Designing a minibinder against an HTH gntR-type domain

This site asked a binder to cover exposed hydrocarbon surrounded by charge. Its helices presented isoleucine and valine beside arginine and lysine, so a partner had to bury nonpolar surface while accommodating positive side chains. The target was an HTH gntR-type domain-containing protein, and the binder had 64 residues.

Target sequence: MGDHLNLIISNSSGKPIYEQITAQIKNSILSGELQEGEALPSMRALAKDLRISVITTKRAYEDLERDGFVVTVAGKGCFVAPRNLELMREEQRKRVEQTLEQAVEQAQAASITLEEMQQMLSLLYEEG

Starting binder: SAENMTIEELFQEAMAIFRAKLAAGDISEDARRQIEHILRLAEAGGDRLYIEALIDLPYMEHGQ

Predicted complex (target, then binder):
């Protein structure tokens, strides 16, 4: 599949088509199938391939740019953002949250109160 | 190109195309009803995202 997008649009999913496009392109970027600096298809070419209006691809691309996944370069097209720091920060935050969730579960099983957890966190954060 | 056009400009382009298709009359009865419904909603100021979803239906049913 190399550089091609393999988007699958469903009328039965209940989600607007532009959201389906946005979600699938985000997943392709996160998985590494679309890499930094890679060009997306033009809005009209994608609309033609998916048999939808260009209005819908325009909205999808605007949402991707608003969320930091792509950049539009006037006269050149739309490209995967050159540095996706927002995604990297989000992934690190999710890892911290997962670790905290496990700690909370263990603390609750041991009847450790929220106040005690906060005191533990404060001490640990300052020691690190 | 579409990258340089606003959503409103693209929407008005689609409405102009639909009006031209009605005037030419070389479309199926189902397509005519769908287009007339879309144009009525656009003139009445209906929800834009809903109208845009309706625009996608003719393309998906009839191809390119």
């Amino acid at each position: 599949m190399g550089d091609h997008l393999n988007l699958i649009i469903s009328n039965s999913s209940g989600k607007p088509i532009y959201e389906q496009i946005t979600a699938q392109i985000k997943n392709s970027i996160l998985s590494g199938e679309l890499q930094e600096g890679e060009a997306l298809p033009s809005m009209r070419a994608l609309a033609k391939d998916l048999r939808i209006s260009v209005i819908t691809t325009k909205r999808a691309y605007e949402d991707l740019e608003r969320d930091g996944f792509v950049v539009t370069v006037a006269g050149k097209g739309c490209f995967v953002a050159p540095r996706n720091l927002e995604l990297m920060r989000e992934e690190q935050r999710k890892r911290v949250e997962q670790t905290l969730e496990q700690a909370v579960e263990q603390a609750q099983a041991a009847s450790i109160t929220l106040e005690e957890m906060q005191q533990m966190l404060s001490l640990l954060y300052e020691e690190g | 190109s579409a990258e340089n056009m606003t959503i409103e400009e693209l929407f008005q382009e689609a409405m102009a195309i639909f009006r031209a298709k009605l005037a030419a009359g070389d479309i199926s009865e189902d397509a005519r009803r769908q287009i007339e419904h879309i144009l009525r909603l656009a003139e009445a100021g209906g929800d834009r995202l809903y109208i845009e979803a309706l625009i996608d239906l003719p393309y998906m049913e009839h191809g390119q």

All structures and outcomes here were computed, not measured by experiment.

At the start, the binder's N-terminal loop lay against target M43, R44 and K58. Its first helix covered target V54, I55, K58 and R59, and its third ran from target R59 past S53 to R51. Each variant was made from the template, the best design so far, and compared with it.

E52L/M60W changed both ends of the third helix's contact patch. Binder E52 had rested on target I55 and formed a salt bridge with R59, while binder M60 had touched target N11, I17 and I52 and shared a backbone hydrogen bond with R51. The prediction was a large regression. The binder took a different pose, with both new residues against target V73 and the tryptophan also reaching K76 and the backbone of A74. Losing the salt bridge or adding a bulky ring could have displaced it.

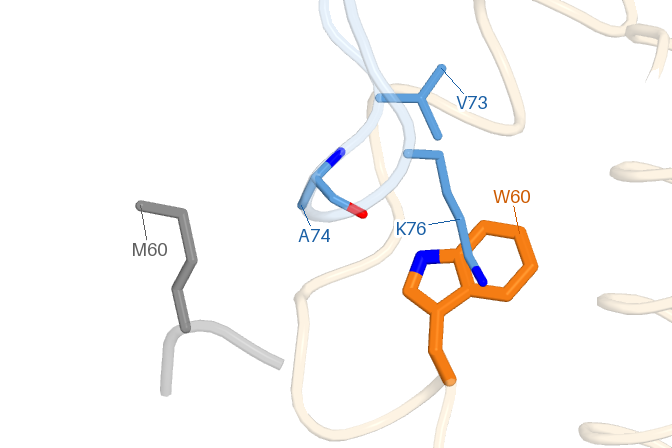
M60W near target V73, A74 and K76, with the old binder laid onto the new pose; the old side chain is gray, the new one orange and the target blue. Dashes in these pictures mark polar contacts in a single prediction; the description keeps to bonds found in a majority of the models.

L57Q replaced a third-helix leucine that had no steady contact with the target. Per the model, it greatly enhanced recognition, and it became the template. The glutamine made no steady contact either, while binder Y59 left target I52 and S53 and binder M60 left target I17. These contacts did not explain the gain, which may have arisen within the binder.

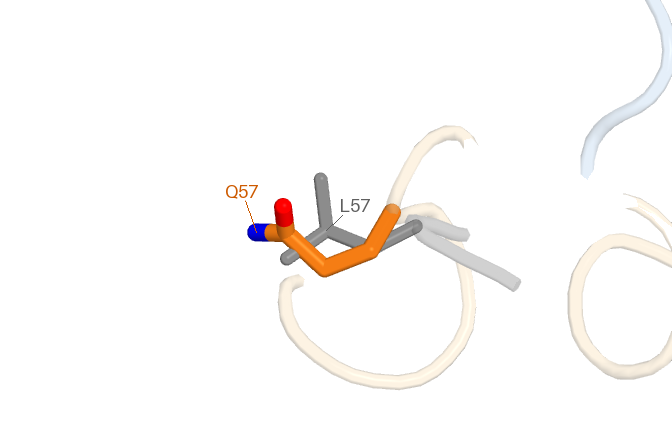
L57Q, with no target residue close enough to be drawn.

L49W enlarged a third-helix residue that had leaned on target R59. The result was a probable impairment. The tryptophan kept R59 and reached target Y18, and binder H62 picked up target R51. However, binder I7, E52 and D56 lost packing against target E62, R59 and I52, respectively, suggesting that the ring unsettled the fit elsewhere.

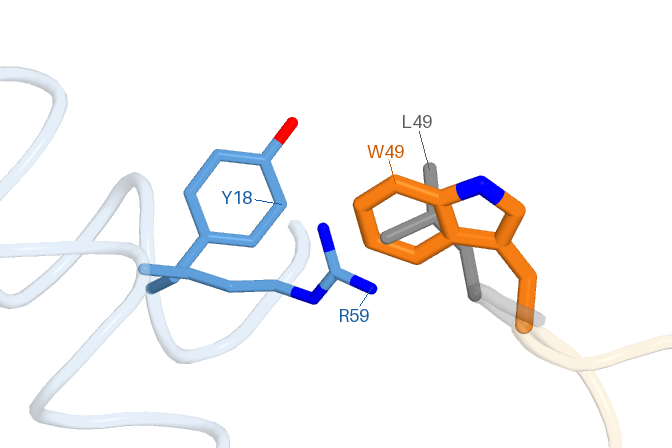
L49W with target Y18 and R59.

M60Q put an amide in place of a methionine that had no steady target contact in this template. It was predicted to be a step back. The glutamine touched target R51 and hydrogen-bonded to its backbone, while binder E3 lost target S42. An exposed hydrogen bond may have offered little, since it only replaces bonds to water.

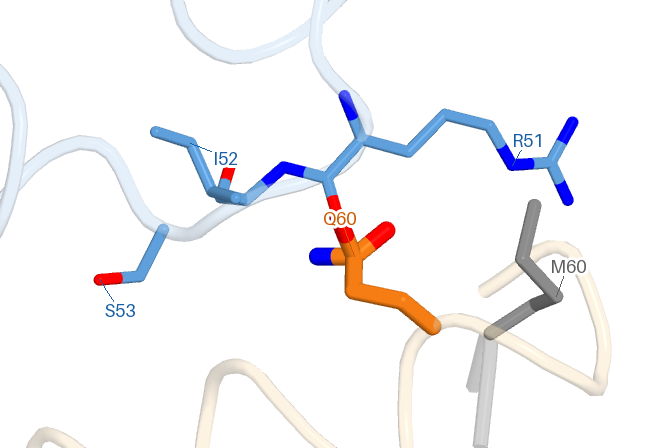
M60Q with target R51, I52 and S53.

A14Q/M60Q paired that edit with one in the first helix, where binder A14 had only grazed target I55. The model left recognition about the same, and the template was kept. Binder Q14 packed against target I55, Q60 made no steady contact, and E3 again lost target S42. Since M60Q alone had been worse, the longer reach of Q14 may have compensated.

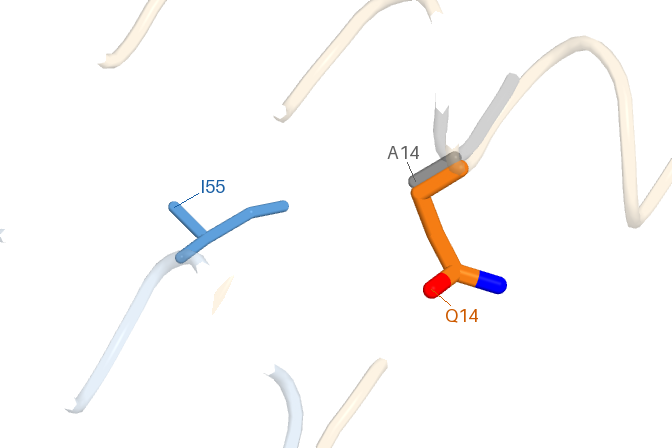
A14Q with target I55.

F11N swapped the first-helix ring covering target I55 for a small polar group. This was a probable severe impairment. The model could no longer place the binder with confidence, plausibly because asparagine could not shield the isoleucine as the ring had.

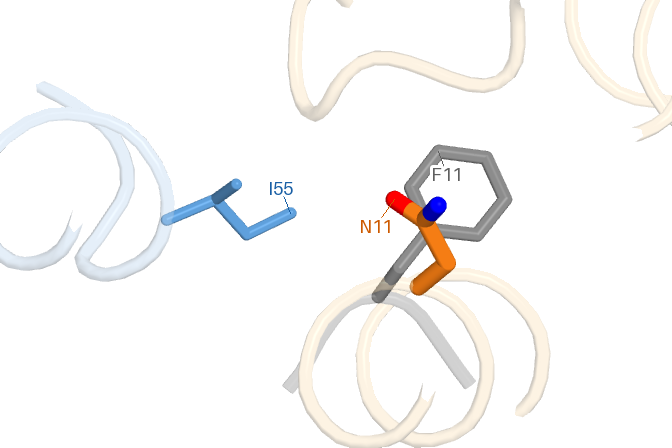
F11N with target I55, the variant laid onto the earlier pose.

A14V/I55T altered two binder residues at the fringe of the interface: A14 had skimmed target I55, and the binder's own I55 had skimmed target S53 and I55. The prediction fell far below the template. No reliable pose emerged. Valine and threonine are both β-branched and relatively poor helix formers, so either might have disturbed the binder's fold.

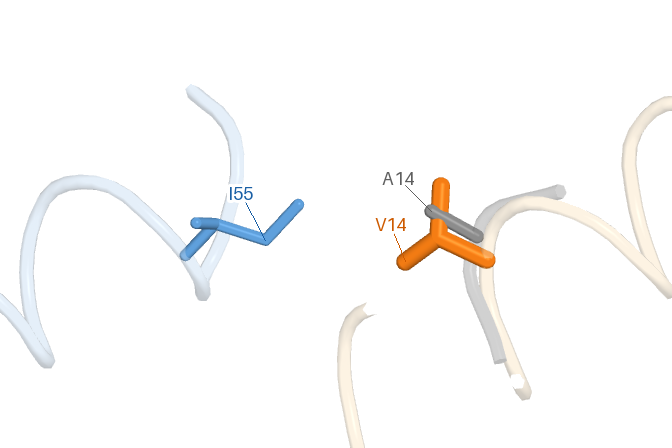
A14V with target I55, the variant laid onto the earlier pose.

E3L/D56M made two acidic residues hydrophobic. Binder E3 had touched target S42 and M43, bonding to the M43 backbone and, through its own backbone, to K58. Binder D56 had sat against target I17 and I52, bonding to T56 and the S53 backbone. Per the model, recognition suffered badly. The binder's position became uncertain. Neither new side chain could replace a carboxylate's hydrogen bonds, though the pairing hid which loss mattered more.

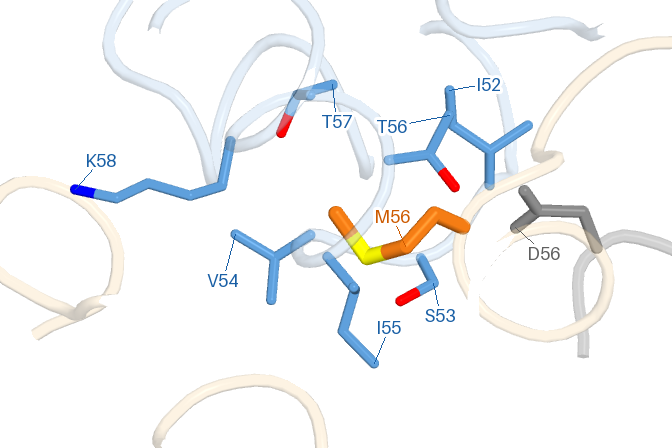
D56M with target I52 through K58, the variant laid onto the earlier pose.

L10I moved the branch point of a first-helix side chain that had packed on target V54 and K58. It was a probable loss. The isoleucine kept both and added target I55, but binder E52 stopped packing against target R59. Branching nearer the backbone may have shifted how the helices sat.

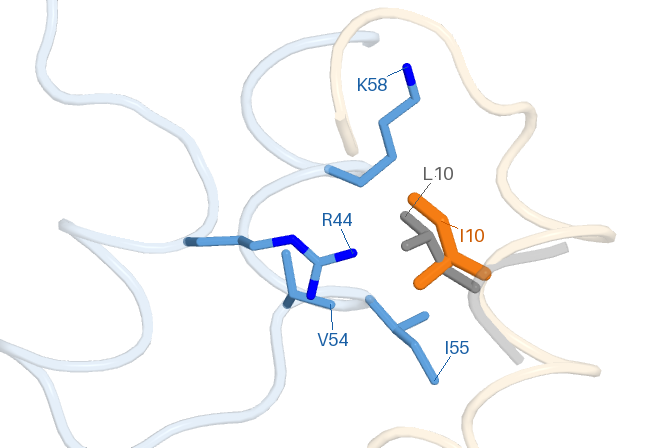
L10I with target R44, V54, I55 and K58.

F11Y added a hydroxyl to the binder's ring on target I55. It ranked below the template in the prediction. The contact survived, so the cost may have come from placing a polar group in nonpolar surroundings without a bonding partner.

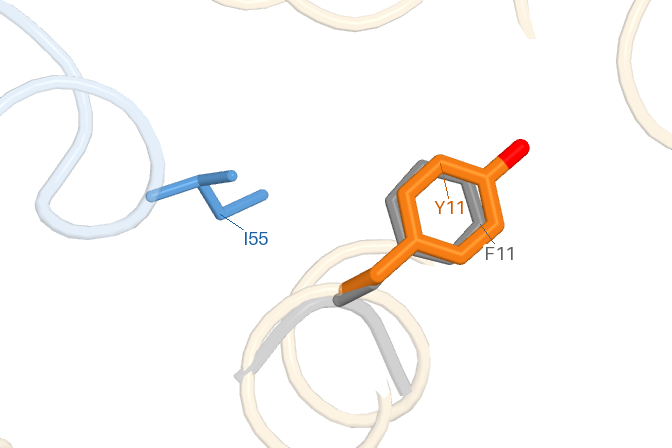
F11Y with target I55.

F11M offered target I55 a flexible hydrophobic chain in place of the same ring. The model indicated much poorer recognition. Methionine still touched the isoleucine. Binder Y59 regained target I52 and S53 and binder M60 reached target N11, while binder E52 lost its packing on target R59. With tyrosine the least damaging of the three replacements, position 11 appeared to need a flat ring, preferably a wholly nonpolar one.

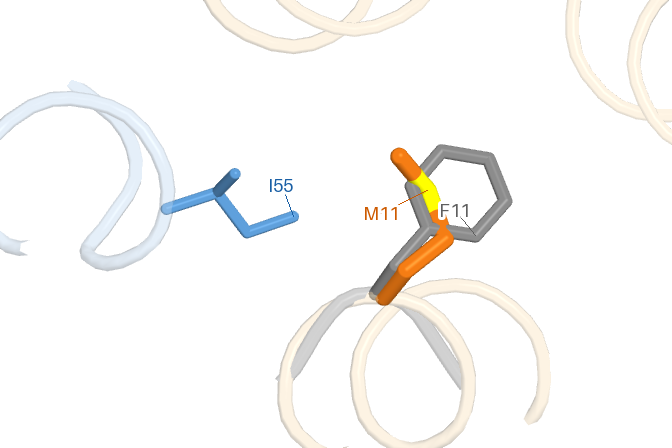
F11M with target I55.

A2D introduced a charge in the N-terminal loop, where alanine had nestled against target M43 and R44 and bonded to K58 through its backbone. The outcome was a probable impairment. The aspartate formed a salt bridge with R44 but gave up M43 and K58. Binder E3 moved toward target T72, losing S42 and its bond to the M43 backbone. The new charge pair apparently did not repay the loop's rearrangement.

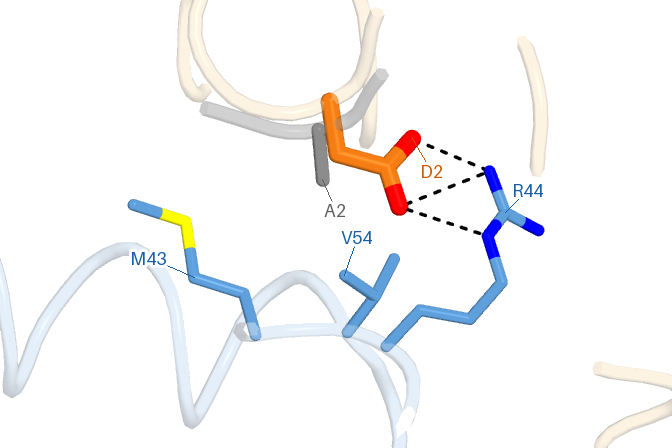
A2D with target M43, R44 and V54.

L49R placed a positive charge where the binder's leucine had met target R59. This was a predicted regression. The arginine packed on target Y18 and R59 and hydrogen-bonded to Y18, but its charge lay close to that of R59, making repulsion a likely cost. As with tryptophan, reaching Y18 brought no net benefit.

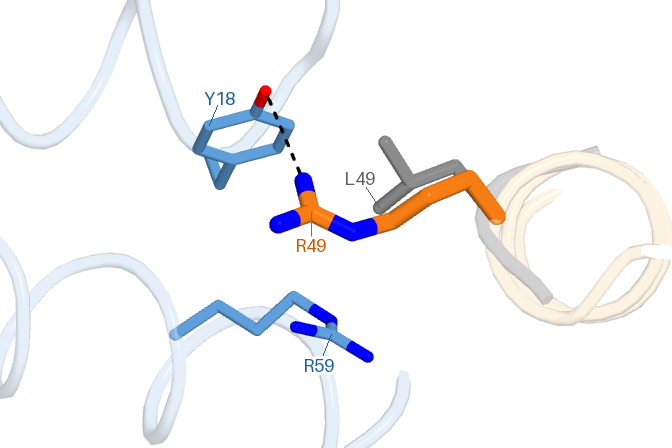
L49R with target Y18 and R59.

E3R/M60Q reversed the charge of the loop glutamate that had engaged target S42, M43 and K58, and again replaced the loosely engaged binder M60. Per the model, recognition dropped sharply. Binder R3 only brushed target K58 and G75, Q60 made only glancing contacts, and binder A2 lost target M43, R44 and K58. M60Q alone had cost less, which implicated the arginine, probably because it could not accept the backbone hydrogen bond and brought positive charge near K58.

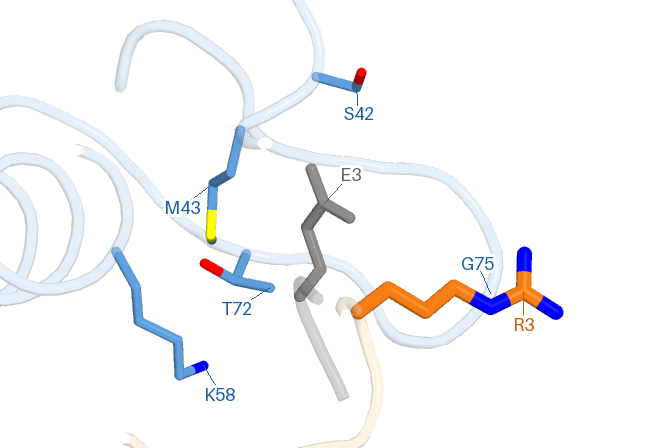
E3R with target S42, M43, K58, T72 and G75.

E3G/I7V removed that glutamate's side chain and shortened first-helix I7, which had lain across target K58, R59 and E62. This was a probable large setback. The glycine retained only the backbone bond to K58, the valine did not reach E62, and binder A2 lost target M43 and K58. A loosened loop was a plausible cause, though the smaller valine could have contributed.

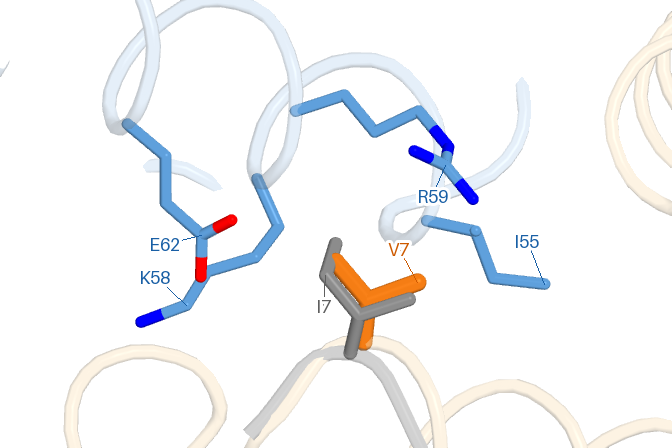
I7V with target I55, K58, R59 and E62.

E52K reversed the charge of the binder residue that had packed on target I55 and paired with R59. The predicted regression was large. The model found no dependable binding arrangement. Lysine would have turned attraction to R59 into repulsion, and together with the earlier variant carrying E52L, this suggested that the acid helped set the pose.

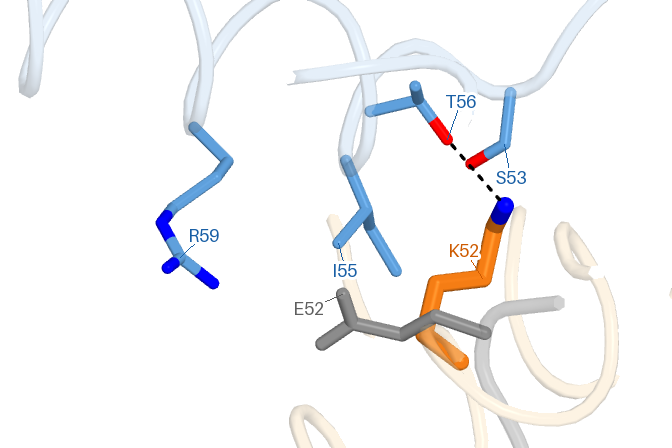
E52K with target S53, I55, T56 and R59.

P58Y/Q64M changed a third-helix proline and the C-terminal glutamine, neither of which had steadily touched the target. Per the model, the pair improved recognition, and it became the template. Binder M64 packed on target A47, while Y58 made no steady contact. Binder Y59 returned to target I52 and S53 and binder M60 to target N11, although binder E3 lost target S42 and binder I7 lost target E62. Removing proline may have steadied the helix, and methionine added a nonpolar contact, but neither edit was tested alone.

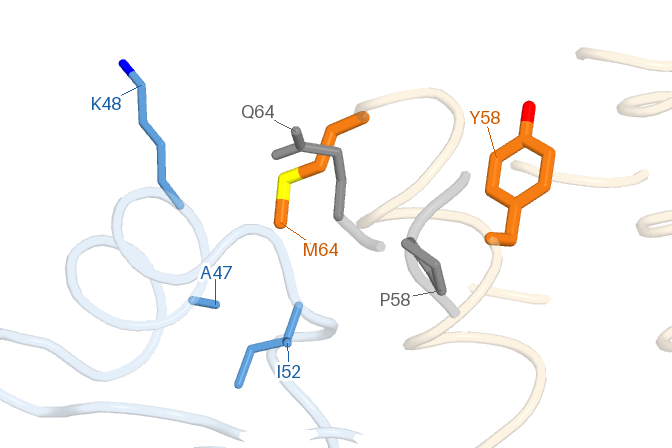
P58Y/Q64M with target A47, K48 and I52, the old binder laid onto the new pose.

The best design overall was L57Q/P58Y/Q64M, predicted to be far better than the start and modelled with a confident interface.

Final binder: SAENMTIEELFQEAMAIFRAKLAAGDISEDARRQIEHILRLAEAGGDRLYIEALIDQYYMEHGM

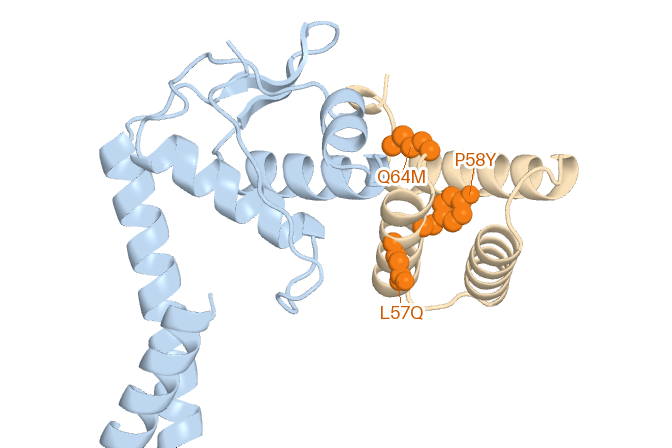
The final complex, with the target pale blue, the binder pale orange and the L57Q, P58Y and Q64M side chains as orange spheres.

For this target, the predictions favored keeping the central contacts and editing the binder's C-terminal region, at positions that had not steadily touched the target. Target I55 was best covered by phenylalanine at binder position 11, and target R59 by an acid at 52 with leucine at 49. Along target K58, the predictions favored leucine at 10, a small alanine at 2 and glutamate at 3, whose side chain could bond to the target's M43 backbone. Binder I7, D56 with its bonds to target S53 and T56, and E13 with its salt bridge to target R44 also carried the interface, though the first two were changed only in pairs and E13 never.

The predictions disfavored positive charge near target K58 and R59, polar or flexible replacements for binder F11, and extra bulk at binder position 49. They also argued against chasing a new hydrogen bond or salt bridge at the expense of existing contacts.